Nanobody design against a DUF2922 domain-containing protein from Bacillota

Target sequence: MKTLELKFTNQEGRIVTLSLDDPIEPVDPEAVRQAMDQIIEANVFLSTGGDLVGKHSARIVERNVDEITW

Starting nanobody, numbered sequentially along the chain: EVQLVESGGGLVQPGGSLTLSCAASGSTSDIRVTAWYRQAPGKKRELVAGILASGPAFYMDSVKGRFTISRDNAKNSVYLQMNSLRAEDTAVYYCAAITIVRGTRTRYWGQGTLVTVSS

Predicted complex (target, then binder):
Amino acid sequence: MKTLELKFTNQEGRIVTLSLDDPIEPVDPEAVRQAMDQIIEANVFLSTGGDLVGKHSARIVERNVDEITW
Amino acid sequence: EVQLVESGGGLVQPGGSLTLSCAASGSTSDIRVTAWYRQAPGKKRELVAGILASGPAFYMDSVKGRFTISRDNAKNSVYLQMNSLRAEDTAVYYCAAITIVRGTRTRYWGQGTLVTVSS
């Protein structure tokens, strides 16, 4: 399962992360940028570190597990 | 102006599931984000998950993989499916709608619905 991690900076310079599961592929970088802009504009966090001020990074993360049975 | 009514809270055992609903009325076409927050006793209200009017749903790490947010535009409703519930998920859950009109951001809150996870 793949996860799209969106990382933002807040007014205190800290990194905060939101995740989307099962992102649509191939990932469109412009669509990602627009979603992050919308999240910043809406100011969704109630953080003591202040409002979101910018985009830091976005990445696809995949975790694969092969169970060993016996 | 947006009004929100949450429903679906209750008592559930650890590992159980609940579905929360948030029905919106009023100026619903102005909503840019609908999000769920929660407030546990003695703690500050915190973001749980949200859905952009443009479609993407997003989650905090503490609930990723266990909670799913969805939207039914015909009913002006947003749902939070909560699975694999843990004691630390116990909180009052609030629905919020965020509108942006001519550069002005307004956050509207529902009344809250209590979720208790206890054996």

All structures and binding outcomes here are computational estimates, and none has been measured.

1. With I98N+I100F, the starting design is predicted to be outperformed. In the binder's CDR3, Ile98 rests against target Ala42 and Val44, whereas Asn98 hydrogen-bonds to the backbone of target Ala42 and Asn43. Phe100 loses the contact Ile100 makes with target Glu41, and binder Arg32 loses its salt bridge to that residue. An amide pairing with the target's backbone plausibly outweighs these losses, though this candidate alone cannot separate the replacements. Both carry forward into the running best.

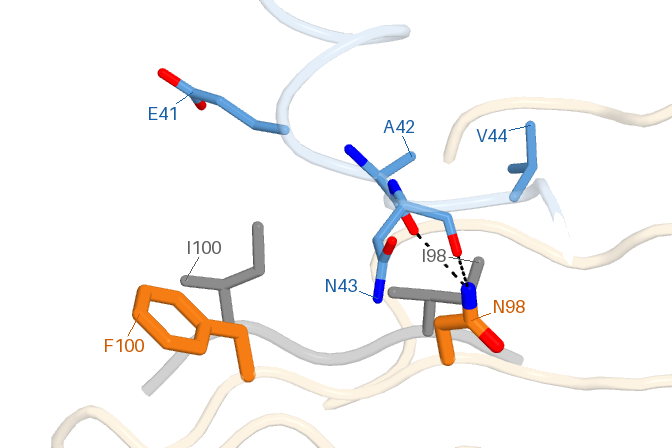
I98N+I100F beside target Glu41 to Val44, with old side chains in gray, new ones in orange and target residues in blue. These views use one predicted model apiece and draw its polar contacts as dashes; the text counts only contacts that most of the models share.

2. Engineering in L52M+Y59W is expected to give the target a far looser partner. In CDR2, Met52 keeps leucine's contact with target Gln38 but trades Ile39 for Ala42 along the same helix. Trp59 retains the backbone hydrogen bond to target Ser19 and adds packing against target Thr3, Ser19, Leu20 and Asp21. The contacts do not explain so large a drop, and the running best stands.

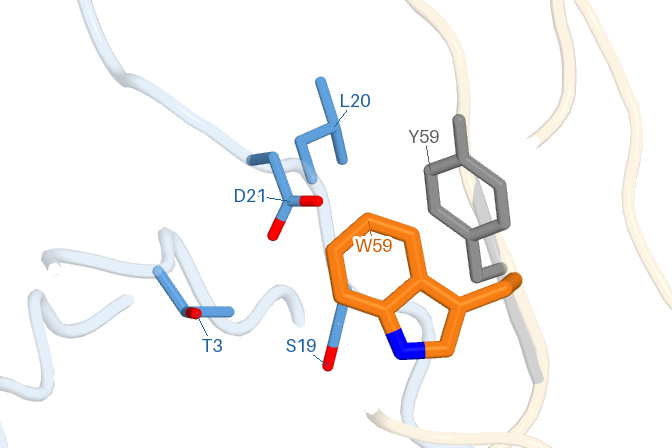
Y59W with target Thr3, Ser19, Leu20 and Asp21.

3. For Y59Q+N98L, predicted affinity is compromised. Binder Gln59 keeps the backbone bond to target Ser19 and adds a hydrogen bond to target Asp21. Binder Leu98 touches target Val44 but cannot make asparagine's side-chain hydrogen bonds. That is the likely cost, and the return of binder Arg32's salt bridge does not cover it.

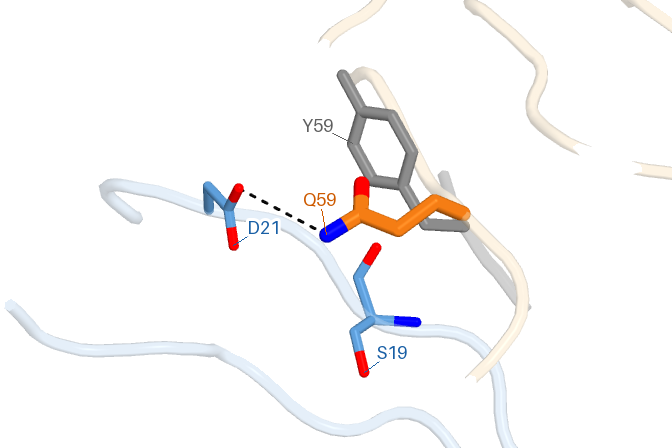
Y59Q with target Ser19 and Asp21.

4. Relative to the running best, L52V+R107F is modelled as a much poorer binder. Valine shortens a CDR2 side chain that lies against target Gln38 and Ile39. Phenylalanine displaces a CDR3 arginine that hydrogen-bonds to the backbone of target Asn43 and leans on target Leu46. The candidate cannot be placed reliably on the target, so its contacts are unknown and either replacement could be responsible.

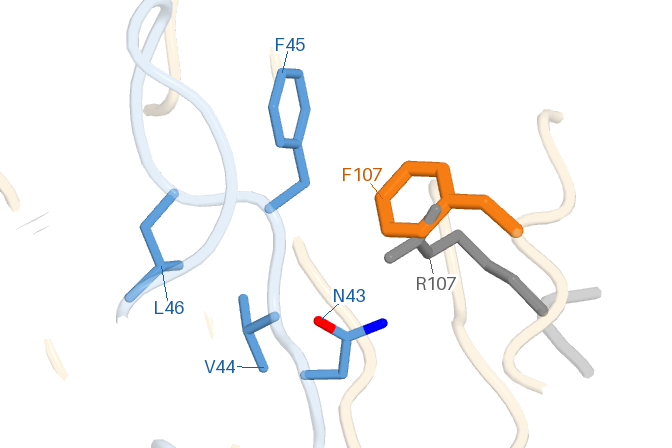
R107F beside target Asn43, Val44, Phe45 and Leu46.

5. The prediction classes R105F+R107F as strongly affinity-reducing. Two charged CDR3 residues become aromatic, and no trustworthy binding arrangement emerges. Binder Arg105 only grazes target Glu41 and Asn43, so losing binder Arg107's bond to the target backbone is the more obvious suspect, although it is not tested alone.

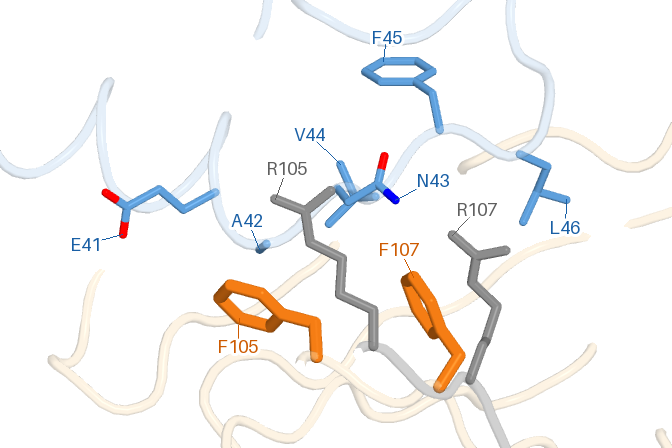
R105F+R107F along target Glu41 to Leu46.

6. If L52F+A57W goes ahead, the running best is predicted to remain the better binder by far. In CDR2, Phe52 meets target Gln38 and Ile39 as leucine does, and Trp57, like alanine, hardly reaches target Ser19 and Leu20. Binder Tyr59 gains a hydrogen bond to target Asp21, but binder Ser54 loses its bond to target Gln38. The added bulk may disturb how CDR2 sits against the helix.

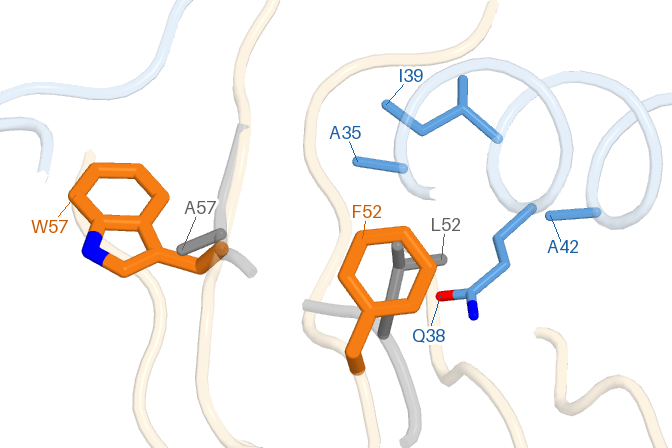
L52F+A57W with target Ala35, Gln38, Ile39 and Ala42.

7. The target is expected to find P56D+N98D a much looser partner. Pro56 in CDR2 only brushes target Leu20, and the new complex is too uncertain to read contacts from. Binder Asp98 has roughly asparagine's shape but lacks its donor NH2, and a negative charge would suit nearby backbone carbonyls poorly. The second aspartate may also contribute.

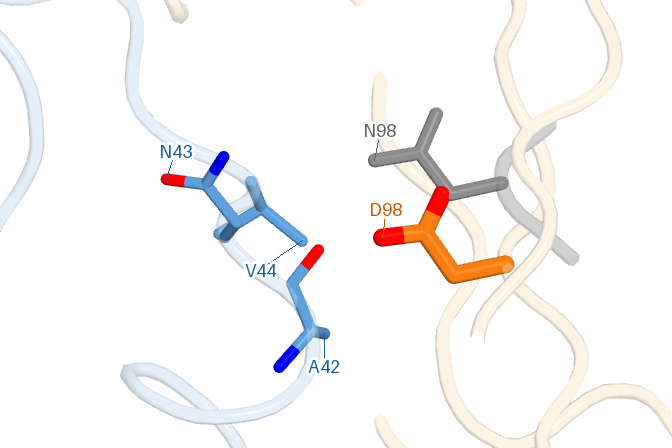
N98D beside target Ala42, Asn43 and Val44.

8. Computed affinity for R32D+N98M is reduced. In CDR1, Arg32's marginal contact with target Glu41 disappears with aspartate, which carries the same charge as that glutamate. Binder Met98 only skims target Ala42 and Val44. Losing asparagine's hydrogen bonds again seems the likelier cause, even though binder Arg105 picks up a bond to the target's Glu41 backbone.

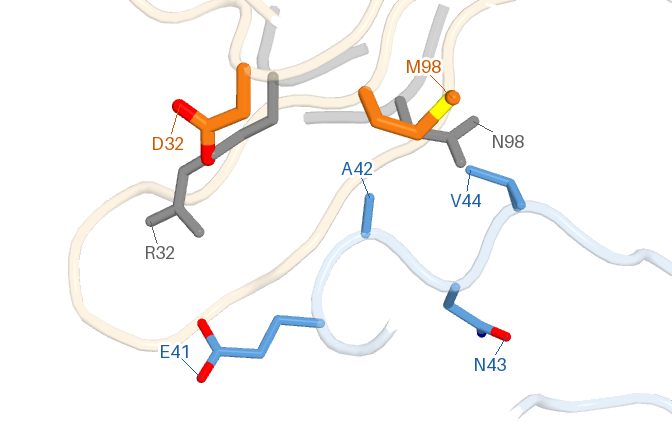
R32D+N98M with target Glu41 to Val44.

9. Compared with the running best, N98I+T104I makes a poorer binder in the prediction. Neither threonine nor isoleucine at CDR3 position 104 holds a steady contact, so this comes close to testing position 98 alone. Ile98 again packs against target Ala42 and Val44, and binder Arg32 regains its salt bridge. This is the clearest suggestion that asparagine's bonds to the target backbone are worth more than that packing.

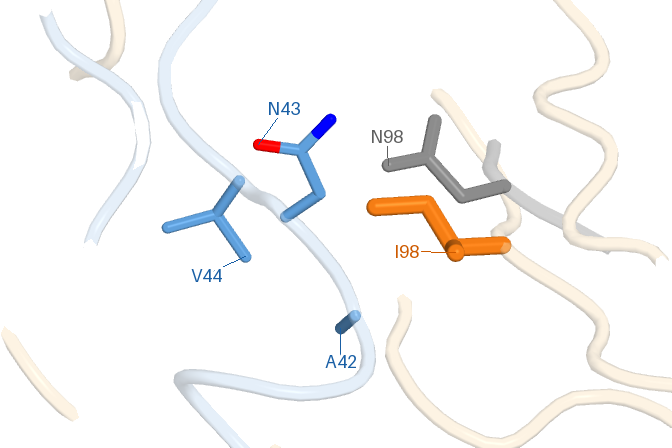
N98I beside target Ala42, Asn43 and Val44.

10. A57W+F58Y is computed to be sharply affinity-reducing. Phe58 in CDR2 sits among target Leu18, Leu20, Ile39 and Val44. Tyr58 loses the Val44 contact, binder Leu52 shifts from target Gln38 and Ile39 to Ala35, and Trp57 again scarcely engages. A hydroxyl may be unwelcome in this hydrophobic patch, but A57W also appears in candidate 6 and could share the blame.

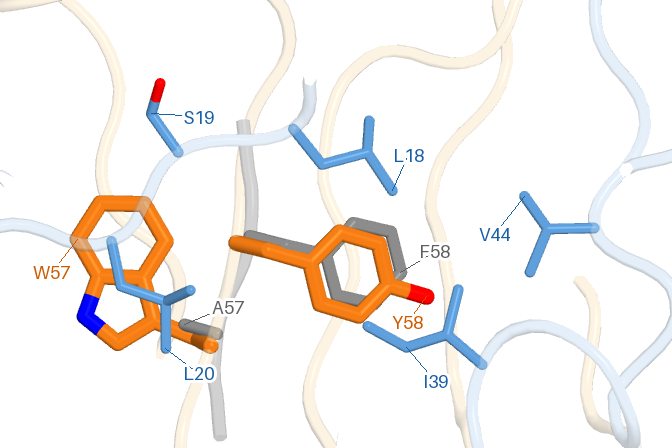
A57W+F58Y with target Leu18, Ser19, Leu20, Ile39 and Val44.

11. Making Y59F+R107H leaves the running best far ahead in predicted binding. Binder Phe59 preserves the backbone bond to target Ser19. His107 still bonds to the backbone of target Asn43 and adds contacts with that residue and Phe45, but leaves Leu46. The binder's framework suffers too: Tyr37 and Arg45 lose target Leu46, and Tyr37 loses its bond to the target's Val44 backbone. This weakened hold on the loop probably outweighs the local gains.

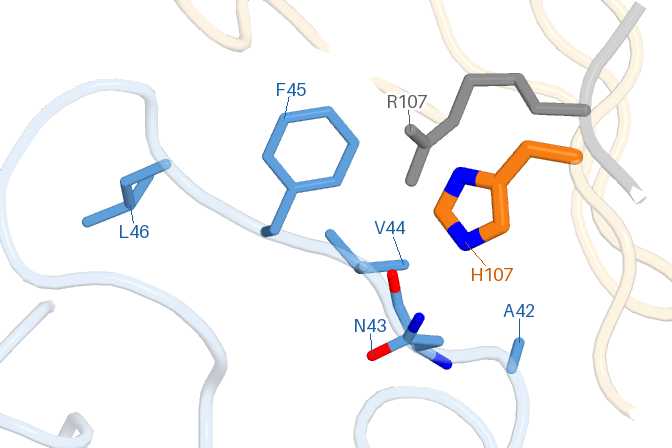
R107H along target Ala42 to Leu46.

12. Building in S54D+P56I is expected to give the target a tighter partner. In CDR2, Asp54 keeps serine's hydrogen bond to target Gln38. Where proline hardly meets target Leu20, Ile56 packs against both Leu20 and Ala35, bridging strand and helix, although binder Leu52 loses target Ile39. The new hydrophobic packing is a plausible reason, but aspartate may help as well. Both replacements join I98N+I100F in the running best.

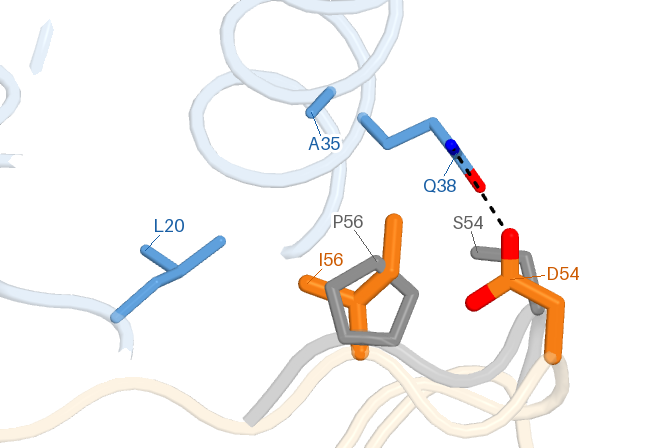
S54D+P56I with target Leu20, Ala35 and Gln38.

13. Modelled affinity for V33I+L52F is badly compromised. Ile33 in CDR1 keeps valine's contacts with target Ala42 and Val44, binder Phe52 keeps target Gln38, and both now reach target Ile39. However, binder Asp54 loses its bond to target Gln38, Ile56 loses target Ala35, and Asn98 loses its bond to target Ala42. The larger side chains appear to gain packing at their neighbours' expense.

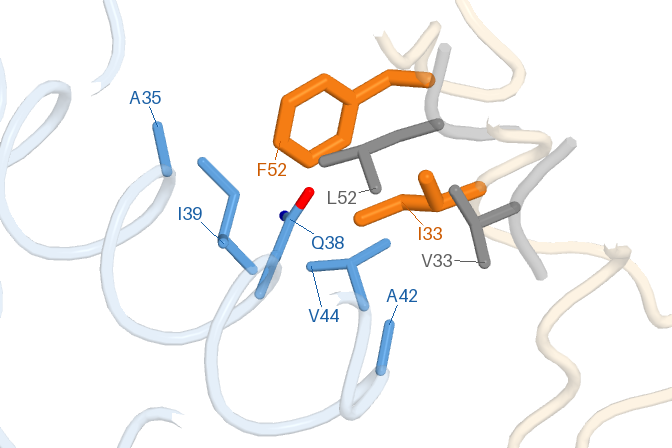
V33I+L52F with target Ala35, Gln38, Ile39, Ala42 and Val44.

14. Against the running best, V33I+R105D is predicted to bind far more poorly. No dependable model of the complex results. Binder Ile33 might crowd the spot valine fills beside target Ala42 and Val44, while binder Asp105 puts a negative charge where arginine lightly meets target Glu41. Both explanations are conjecture.

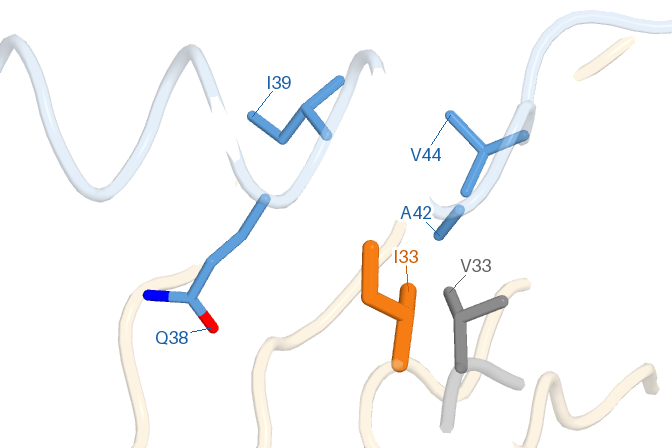
V33I with target Gln38, Ile39, Ala42 and Val44.

15. The calculation marks F58H+Y59S as strongly affinity-reducing. The candidate's placement is uncertain, so only the old contacts offer guidance. Histidine is smaller and more polar than binder Phe58, and probably suits target Leu18, Ile39 and Val44 less well. Ser59 could in principle keep the backbone bond to target Ser19, though losing the tyrosine ring may also matter.

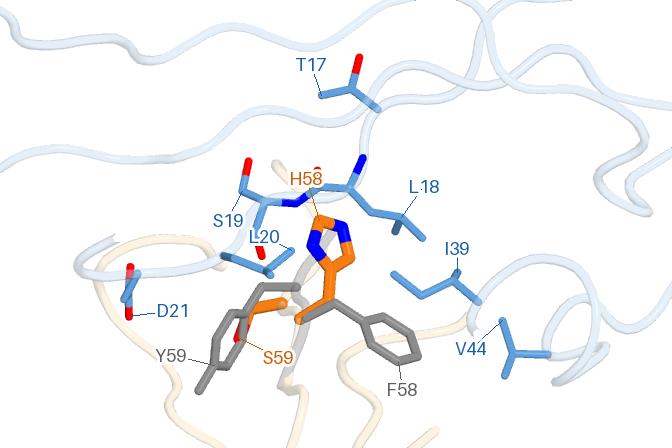
F58H+Y59S laid onto the earlier design's pose, with target Thr17 to Asp21, Ile39 and Val44.

16. If D54S+R107L is made, the running best is expected to stay much the stronger binder. Binder Ser54 still hydrogen-bonds to target Gln38, but Leu107 loses arginine's bond to the target's Asn43 backbone and keeps only a glancing contact with target Leu46. That points to position 107, in line with the other candidates that replace it, without excluding a role for Asp54.

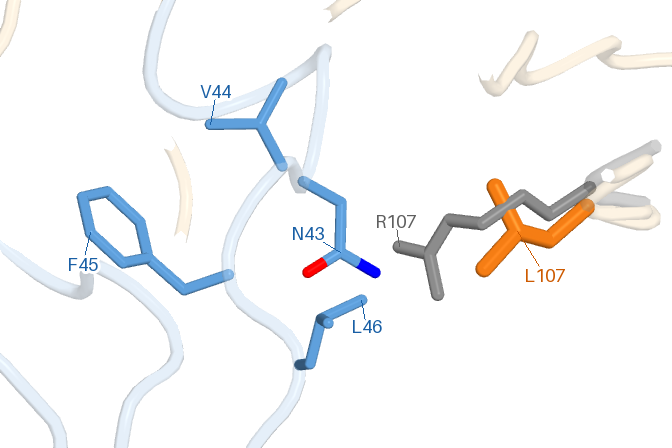
R107L beside target Asn43, Val44, Phe45 and Leu46.

The overall best is candidate 12, carrying S54D+P56I+I98N+I100F. Its interface is modelled with confidence, and it is predicted to bind far better than the starting design.

Final sequence: EVQLVESGGGLVQPGGSLTLSCAASGSTSDIRVTAWYRQAPGKKRELVAGILADGIAFYMDSVKGRFTISRDNAKNSVYLQMNSLRAEDTAVYYCAANTFVRGTRTRYWGQGTLVTVSS

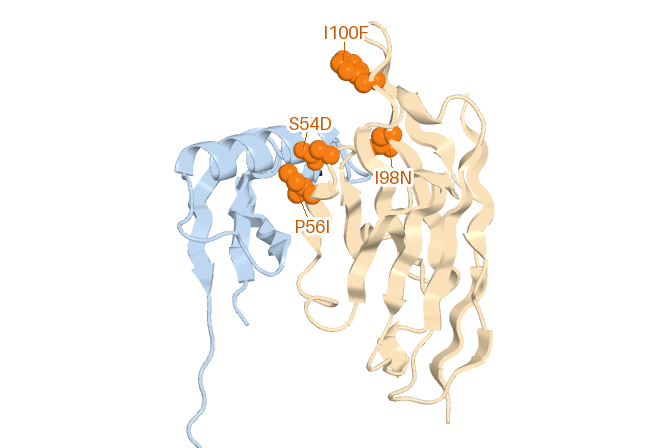
The whole final complex, with the target in pale blue, the binder in pale orange and side chains that differ from the start as orange spheres.

On this target, the predictions favor hydrogen bonds to the backbone from Ala42 to Val44, supplied by binder Asn98, Arg107 and Tyr37. Around those bonds, binder Val33, Arg45, Leu47, Met60 and Trp109 cover the target's hydrophobic Val44 to Leu46 loop. In CDR2 they favor hydrophobic Ile56 and Phe58 between the target's strand and helix, a hydrogen-bonding side chain at position 54 for target Gln38, and backbone pairing of Tyr59 with target Ser19. A salt bridge to target Glu41 appears dispensable.

The predictions disfavor candidates that give up binder Asn98 or Arg107, make position 58 more polar, swap out Leu52, or add bulk at positions 33 and 57. Because replacements come in pairs, each of these preferences is an inference. Across the candidates, extra contacts tend not to pay when they displace the hydrogen bonds and packing already in place.